# A helical minibinder against Photobacterium damselae chorismate mutase

An arginine projects from a helix of Photobacterium damselae chorismate mutase, where a nonpolar patch of leucine, isoleucine and valine meets a cluster of basic side chains. A 68-residue minibinder is modelled with two helices lying across this site. All the structures and effects described here are computed, by predicting each complex and evaluating its interface, and none is measured.

Target sequence: MGNIILIFLLSAVTWPSHADELSNKIFNKINERMSLMPDVAIYKANNNLPIEDLEREALILKVSTSISEKRGLDVKSYQIFLGSLISSAKTIQYRVRAESASNKKDRLIARDLKAMVRPELLRLGDEINKDIYEYLRSGRNFSDCQYEYFKQIVTNPYLKESDKTVIFEALKQVRLKA

Starting binder: DDDDDEEDEATISMAMGLLMAIEDLGEEIRARRRHRDDDDDDEEIEELEEQPAMLQRQLDRALKRLKQ

The predicted pose of the binder on its target:
């Protein structure tokens, strides 16, 4: 009758011994955020919208700065990290648009931008910020030994290894507020 | 002091929501400009274009509250 409990306990034993659950949680959320970028790219292509919108990117950074300062993150280092995420998100969108450029698929159906994609982007952006704060507050750091796990988790087919390196190097530099 | 964490998180959530609403509205306006086929669309677009300024003001107020 209690065999379900035993199965869950055995699943917990399979955790990687070098992986920190908290850092992998952050890596998974970064990957989830990137997985939404093809839907954004398809929406923009179908509506002839530019991928780059510097005014809105600046607004995203302004909001993130206020949140980071209030929570206790160093705003400059977090801005660099978030900038790397924004840049990588644009890279994914450009590569998706390049694949879609055969034009007969310009009207492909993306997931609902307003009902699904943007609410998830909002949740993930906030959770990544909060989780990084809690990770650093716990006395942990992001270091080179985690890069292999980062690459294994962040598997978006439109990101090259060099793109992932830029993100991870920026992540390593995020600090708590002094 | 201590319960300000809950109020701050509510303000953060509101700021994130306003950011997304501004982004959604801007893309809506651009999409309507591309698809406009009559004069009624022009008037709708002009009314929509005033809403981002209102949302921006609400966002600025939320961010100011976070600074205390």
């Amino acid at each position: 009758m209690g065999n379900i409990i035993l199965i869950f306990l055995l699943s917990a034993v399979t955790w990687p011994s070098h992986a920190d659950e908290l850092s992998n949680k952050i890596f998974n959320k970064i990957n989830e955020r990137m997985s939404l970028m093809p839907d954004v790219a398809i929406y923009k292509a179908n509506n002839n919208l530019p991928i780059e919108d510097l005014e809105r990117e600046a607004l995203i950074l302004k909001v993130s700065t206020s949140i980071s300062e209030k929570r206790g993150l160093d705003v400059k280092s977090y801005q660099i990290f978030l900038g790397s995420l924004i840049s990588s998100a644009k890279t994914i969108q450009y590569r998706v648009r390049a694949e879609s450029a055969s034009n007969k698929k310009d009207r492909l159906i993306a997931r609902d931008l307003k009902a699904m994609v943007r609410p998830e982007l909002l949740r993930l952006g906030d959770e990544i910020n909060k989780d990084i704060y809690e990770y650093l507050r716990s006395g942990r750091n992001f270091s080179d030994c985690q890069y292999e796990y980062f690459k294994q988790i962040v598997t978006n087919p439109y990101l090259k290894e060099s793109d992932k390196t830029v993100i991870f190097e920026a992540l390593k530099q995020v600090r708590l507020k002094a | 002091d201590d319960d300000d964490d809950e109020e701050d998180e509510a303000t953060i959530s509101m700021a994130m929501g306003l950011l997304m609403a501004i982004e959604d509205l801007g893309e809506e306006i651009r999409a309507r400009r591309r698809h406009r086929d009559d004069d009624d669309d022009d008037e709708e677009i002009e009314e929509l274009e005033e809403q981002p300024a209102m949302l921006q003001r609400q966002l600025d107020r939320a961010l100011k509250r976070l600074k205390q």

Each trial makes a mutation in the baseline, meaning the best design up to that point. Mutations are always in the binder.

## The Lys70 edge and the second helix

The first trial, D8K, reverses a charge near the start of the binder's first helix, where Asp8 rests against target Lys70 and forms a salt bridge with it. The variant scores below the baseline. No reliable placement of the binder emerges, so the contacts of Lys8 are unknown, but a lysine here would probably turn attraction to Lys70 into repulsion.

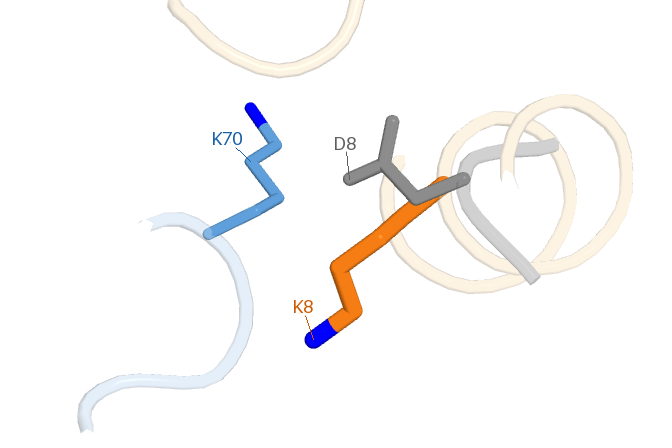
D8K beside target Lys70, with the old side chain in gray, the new one in orange and target residues in blue. In every panel, a dashed line is a polar contact in that particular model; only those that persist from model to model count as bonds in the text.

On the binder's second helix, Leu63 lies against target Lys62 and Val63, and L63V shortens it by a carbon. The predicted effect is negative. Valine only grazes target Ser66, which suggests that it is too short to fill the leucine's space. Farther off, binder Arg30 gains a salt bridge to target Asp53, while binder Glu28 loses its bridge to target Lys114.

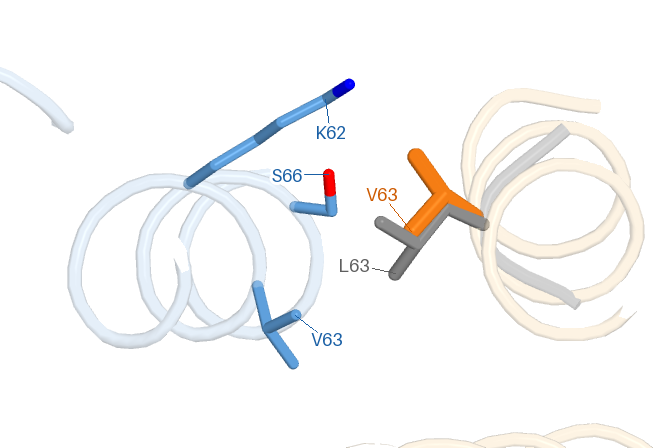
L63V with target Lys62, Val63 and Ser66.

L63D replaces the same leucine, and its contact with target Lys62 and Val63, with a short acidic side chain. This variant ranks far lower than the baseline, and its position on the target is uncertain. Although a lysine is nearby, the cost of stripping water from a carboxylate beside Val63 likely outweighs any attraction.

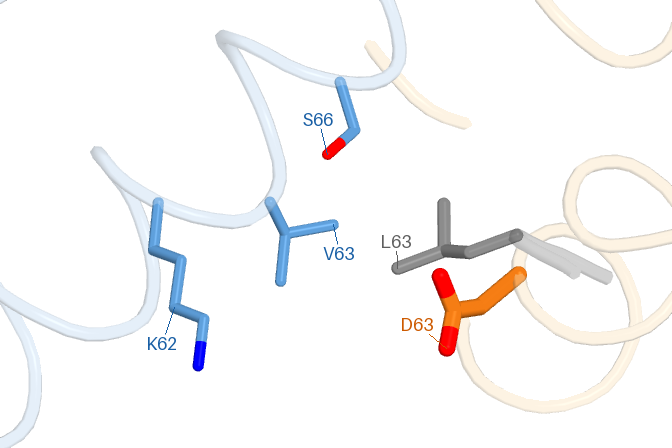
L63D next to Lys62, Val63 and Ser66 of the target.

One helical turn along, binder Leu66 makes only glancing contact with target Ser66, Ile67 and Lys70. L66A trims it to a methyl group. The calculation strongly disfavors the mutation and yields no dependable complex. Such light contacts do not explain so large a loss. The leucine may shelter the edge of the interface or help hold the binder's helices together.

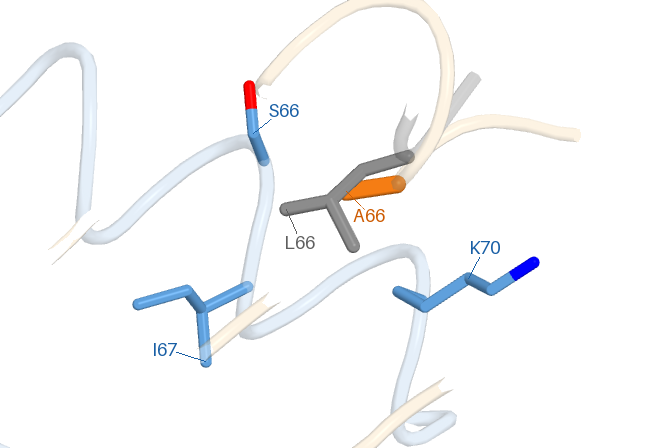
L66A with target Ser66, Ile67 and Lys70.

## The Arg118 cluster and the opposite end

Binder Glu27, on the first helix, touches target Tyr43 and makes a salt bridge with target Arg118. E27K swaps its negative charge for a positive one. Computed binding goes down sharply, and the model cannot place the binder with confidence. The likely cause is repulsion, since target Arg56 and Arg118 already make this region positive.

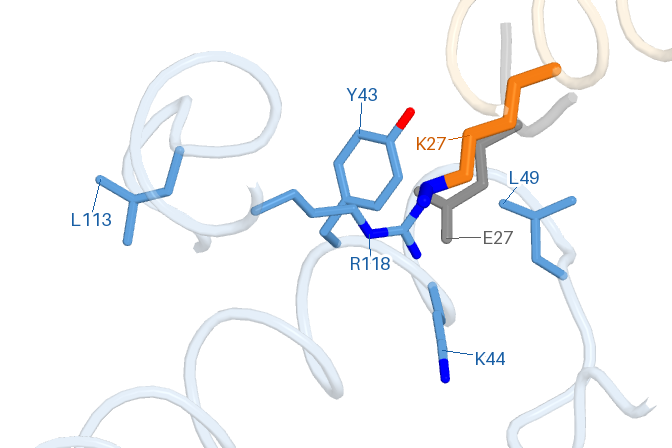
E27K among target Tyr43, Leu49 and Arg118.

E27V puts a small nonpolar residue in place of that glutamate, beside target Tyr43 and Arg118. The variant scores about level with the baseline and is not carried forward. Valine keeps the Tyr43 contact and gives up the salt bridge. Close approaches between like charges also disappear, from binder Glu9 to target Asp126 and from binder Arg30 to target Arg56. That relief may offset the loss, or the glutamate's bridge may contribute little.

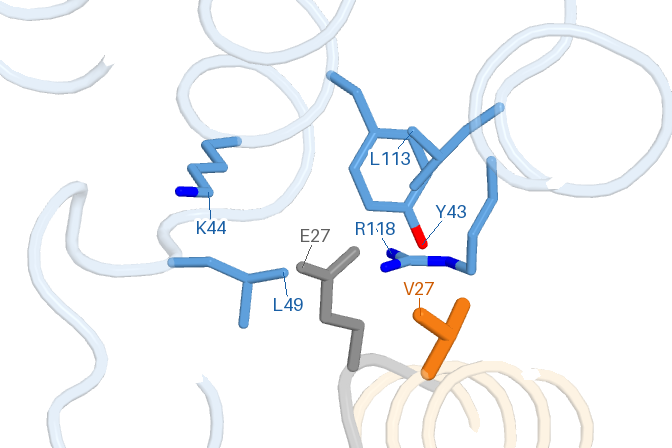
E27V with Tyr43, Leu49 and Arg118 of the target.

At the opposite end of the interface, L66D introduces an acid where binder Leu66 brushes target Ser66, Ile67 and Lys70. The predicted effect is strongly negative. There is no trustworthy bound arrangement to inspect. Because alanine and aspartate both fare badly, the simplest inference is that this position needs nonpolar bulk, which a possible charge pair with Lys70 cannot replace.

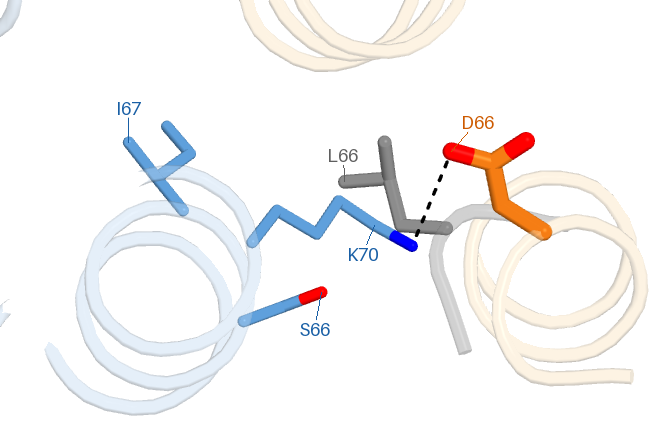
L66D beside target Ser66, Ile67 and Lys70.

E27D keeps the charge of binder Glu27, the partner of target Tyr43 and Arg118, but removes a methylene group. The variant scores above the starting design and becomes the baseline. Asp27 forms salt bridges with target Arg56 as well as Arg118, so the shorter side chain appears to hold its carboxylate in a better place between the arginines. Other changes may help too: binder Arg30 pairs with target Asp53, and binder Leu66 gains a backbone hydrogen bond with target Lys70.

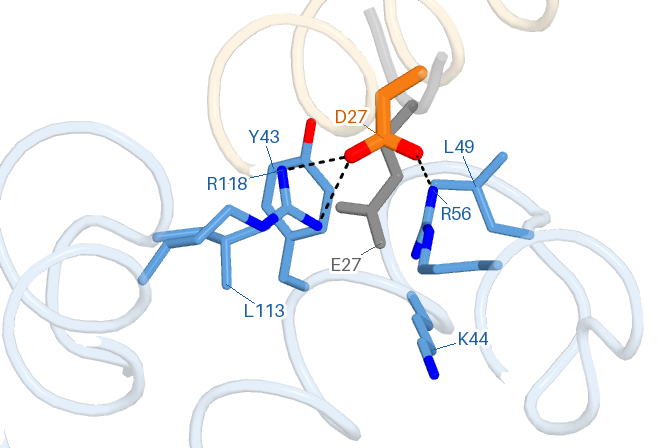
E27D with target Tyr43, Leu49, Arg56 and Arg118.

## The middle of the first helix

In the E27D baseline, binder Glu23 lies against target Arg56 and Arg118 and forms salt bridges with them. E23R substitutes an arginine. It ranks far lower, with no well-defined docking to the target. A long, positively charged side chain between the target's arginines would be expected to repel them, and it may also crowd them.

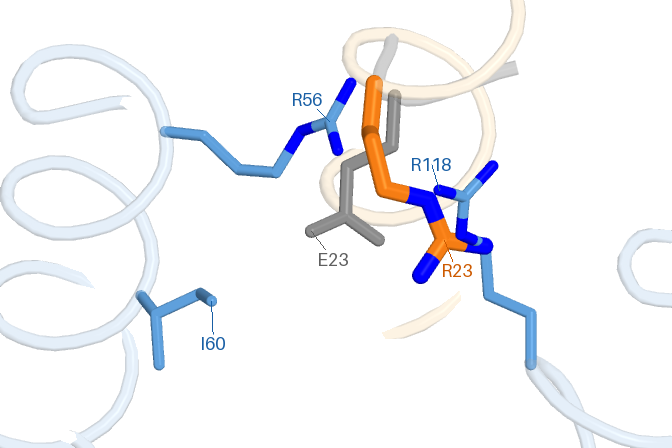
E23R, overlaid on the earlier design's pose, with target Arg56, Ile60 and Arg118.

Binder Met20 nestles against target Arg118, Pro119 and Leu122, and M20F exchanges its flexible chain for an aromatic ring. The mutation is disfavored by the calculation. Phenylalanine touches the same residues, and the only contact lost is a distant one between binder Arg34 and target Asn48. The local contacts therefore do not explain the result, though a rigid ring may follow this surface less closely than methionine does.

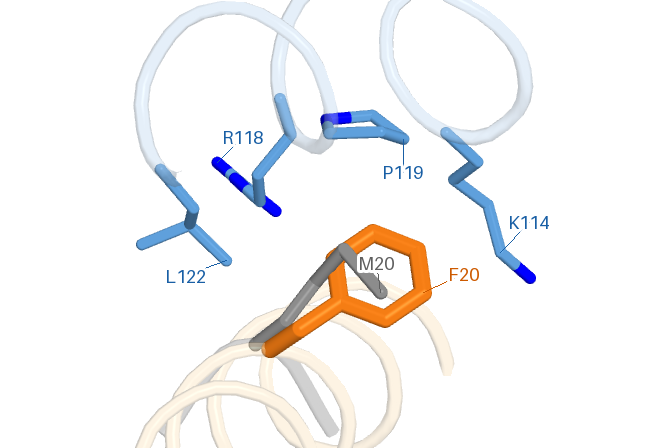
M20F against target Lys114, Arg118, Pro119 and Leu122.

E23M replaces binder Glu23, with its salt bridges to target Arg56 and Arg118, by an uncharged side chain of similar length. Computed binding goes up, and E23M/E27D becomes the baseline. Met23 still lies along the arginines, reaches target Ile60 and Leu122, and makes a backbone hydrogen bond with Arg56. An arginine has a hydrocarbon stem as well as a charged tip. Methionine plausibly joins those stems to the nonpolar patch, while binder Asp27 continues to satisfy the charges.

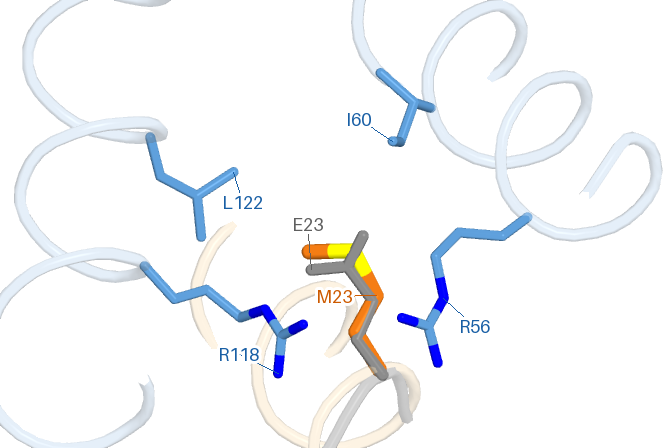
E23M among target Arg56, Ile60, Arg118 and Leu122.

## Along the target helix from Lys62 to Lys70

L63I changes the branching of binder Leu63, which contacts target Lys62 and Val63, without changing its size. The predicted effect is about neutral, so the baseline keeps leucine. Isoleucine retains the Val63 contact and settles against target Ser66 instead of Lys62. Taken with the valine result, this suggests that nonpolar volume matters more here than exact shape.

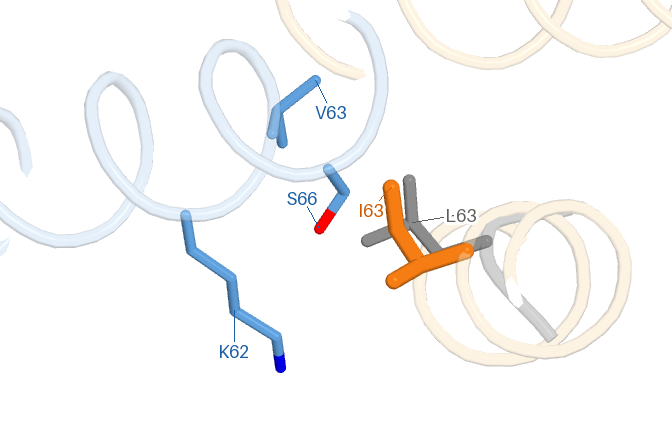
L63I with target Lys62, Val63 and Ser66.

L63K places a long, positively charged side chain where the same leucine meets target Lys62 and Val63. The variant scores far below the baseline. Lysine touches target Val63 and Ser66, but binder Asp60 loses its salt bridge to Lys62, and binder Asp27 loses contact with target Tyr43 and Leu49. Binder Glu9 also comes close to the like charge of target Asp126. New packing by binder Leu19 and Leu66 evidently does not compensate. Charge of either sign seems poorly suited to a position that covers the target's valine.

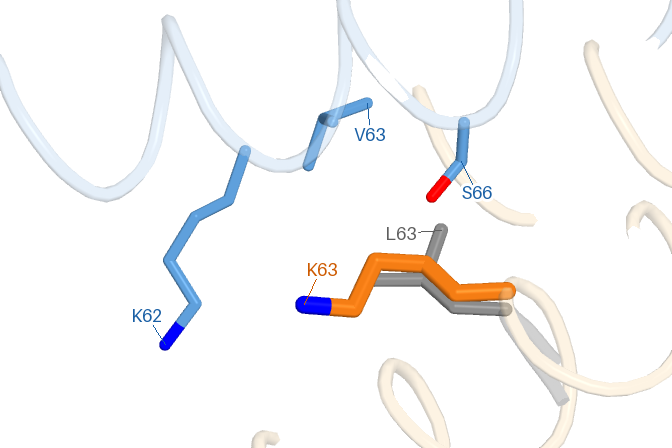
L63K beside Lys62, Val63 and Ser66 of the target.

D8N converts binder Asp8, the salt-bridge partner of target Lys70, into a neutral amide. Computed binding is essentially unchanged, and aspartate stays in the baseline. Asn8 still rests on Lys70 without the bridge, while binder Glu9 gains a salt bridge to target Lys130 and approaches target Asp126. Together with D8K, this suggests that position 8 can spare its negative charge more easily than it can accept a lysine.

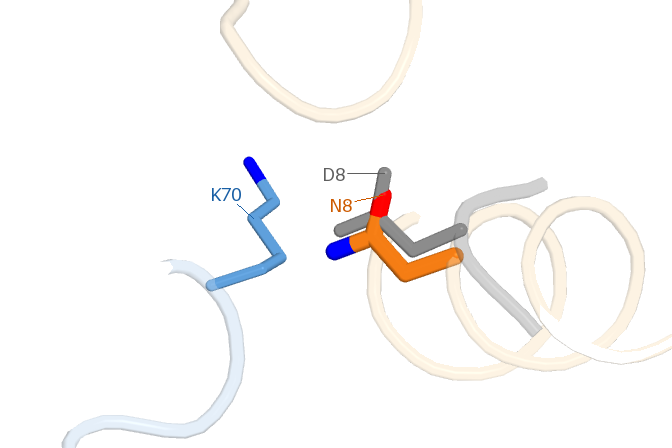
D8N next to target Lys70.

## From the Asn47 rim to Arg118

Binder Ala31 has no consistent contact with the target. A31I gives it a larger, branched side chain. The calculation favors this mutation, making E23M/E27D/A31I the baseline. Ile31 reaches target Asn47 at the rim of the site. The gain probably comes from covering surface that alanine cannot reach, with no existing contact given up.

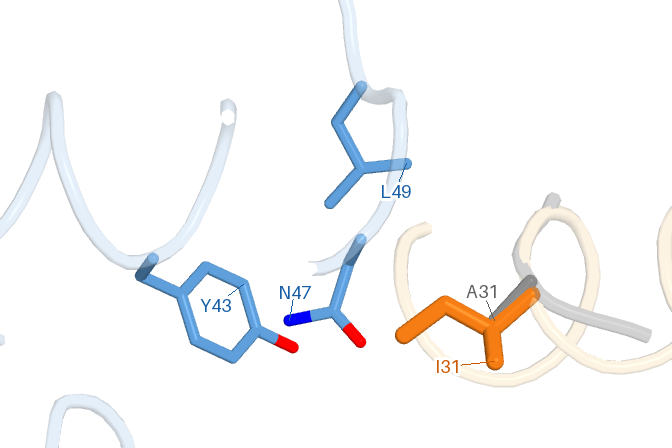
A31I with target Tyr43, Asn47 and Leu49.

In this baseline, binder Asp27 sits against target Tyr43 and Leu49 and pairs with target Arg56 and Arg118. D27Q makes it longer and neutral. The variant ranks much lower. Glutamine touches Leu49 and Arg56 and hydrogen-bonds to Arg118, but the salt bridges are gone, as is the contact between binder Met16 and target Asp126. Losing the charge costs little in E27V, but that comparison starts from glutamate and leaves an acid at binder position 23. With methionine there, the arginines probably depend more heavily on Asp27.

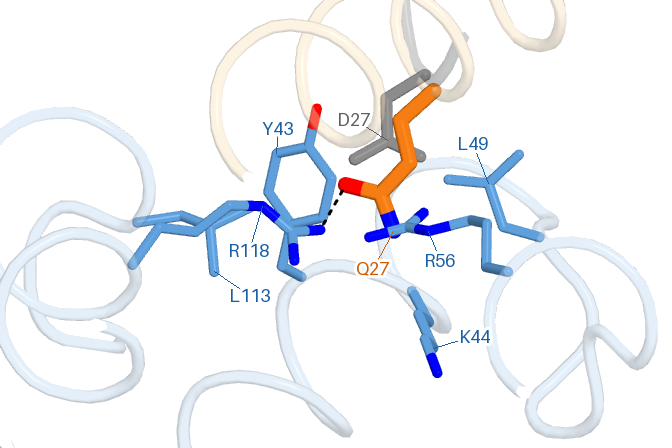
D27Q among target Tyr43, Leu49, Arg56 and Arg118.

Binder Asp24 leans on target Lys114 and forms a salt bridge with target Arg118. D24K reverses its charge. The predicted effect is negative, and the mutation is dropped. Lys24 only skims Arg118, and binder Asp27 loses its contact with target Tyr43. The lysine most likely removes a useful charge pair and is pushed away by its basic neighbors on the target.

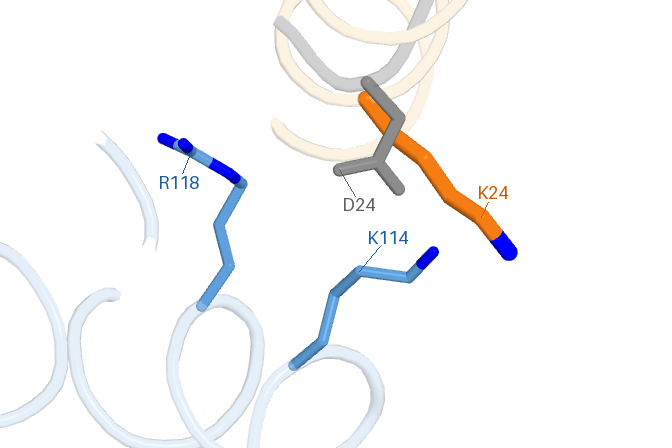
D24K with target Lys114 and Arg118.

## The whole interface

The best design overall is E23M/E27D/A31I. It ranks far higher than the starting design, and its interface is predicted with confidence.

Final binder: DDDDDEEDEATISMAMGLLMAIMDLGDEIRIRRRHRDDDDDDEEIEELEEQPAMLQRQLDRALKRLKQ

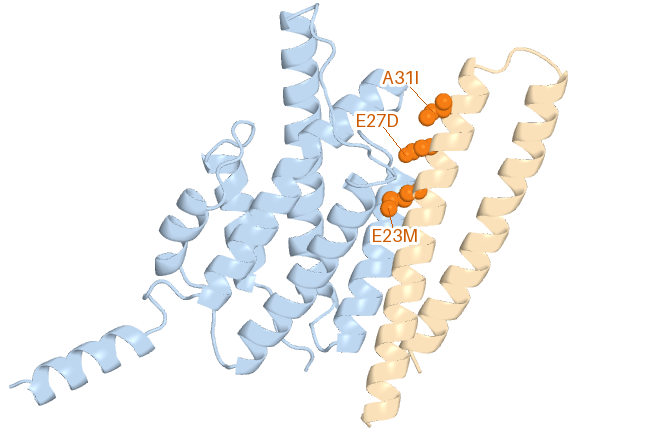
The final complex, with the target in pale blue, the binder in pale orange and the side chains of E23M/E27D/A31I as orange spheres.

The predictions favor a nonpolar stripe along the binder's first helix. Ile12, Met16, Leu19, Met20, Ile22 and Met23 cover the target patch formed by Leu59, Ile60, Val63, Ile67 and Leu122. Of these binder positions, only 20 and 23 are varied, and methionine is preferred at both: over phenylalanine at 20, and over glutamate or arginine at 23.

Around target Arg56, Lys114 and Arg118, the calculation favors well-placed acids, especially a short aspartate at binder position 27, supported by Asp24. At the neighboring rim, it prefers isoleucine to alanine at position 31, within reach of target Asn47. At the other end, position 8 accepts either aspartate or asparagine against target Lys70.

On the second helix, the predictions favor leucine or isoleucine at binder position 63 and leucine at 66, even though the latter looks lightly engaged in the starting model. The changes they disfavor are shrinking or charging these second-helix residues, replacing Asp27 with glutamine, and placing a positive side chain at binder position 8, 23, 24 or 27, where it faces the target's own lysines and arginines.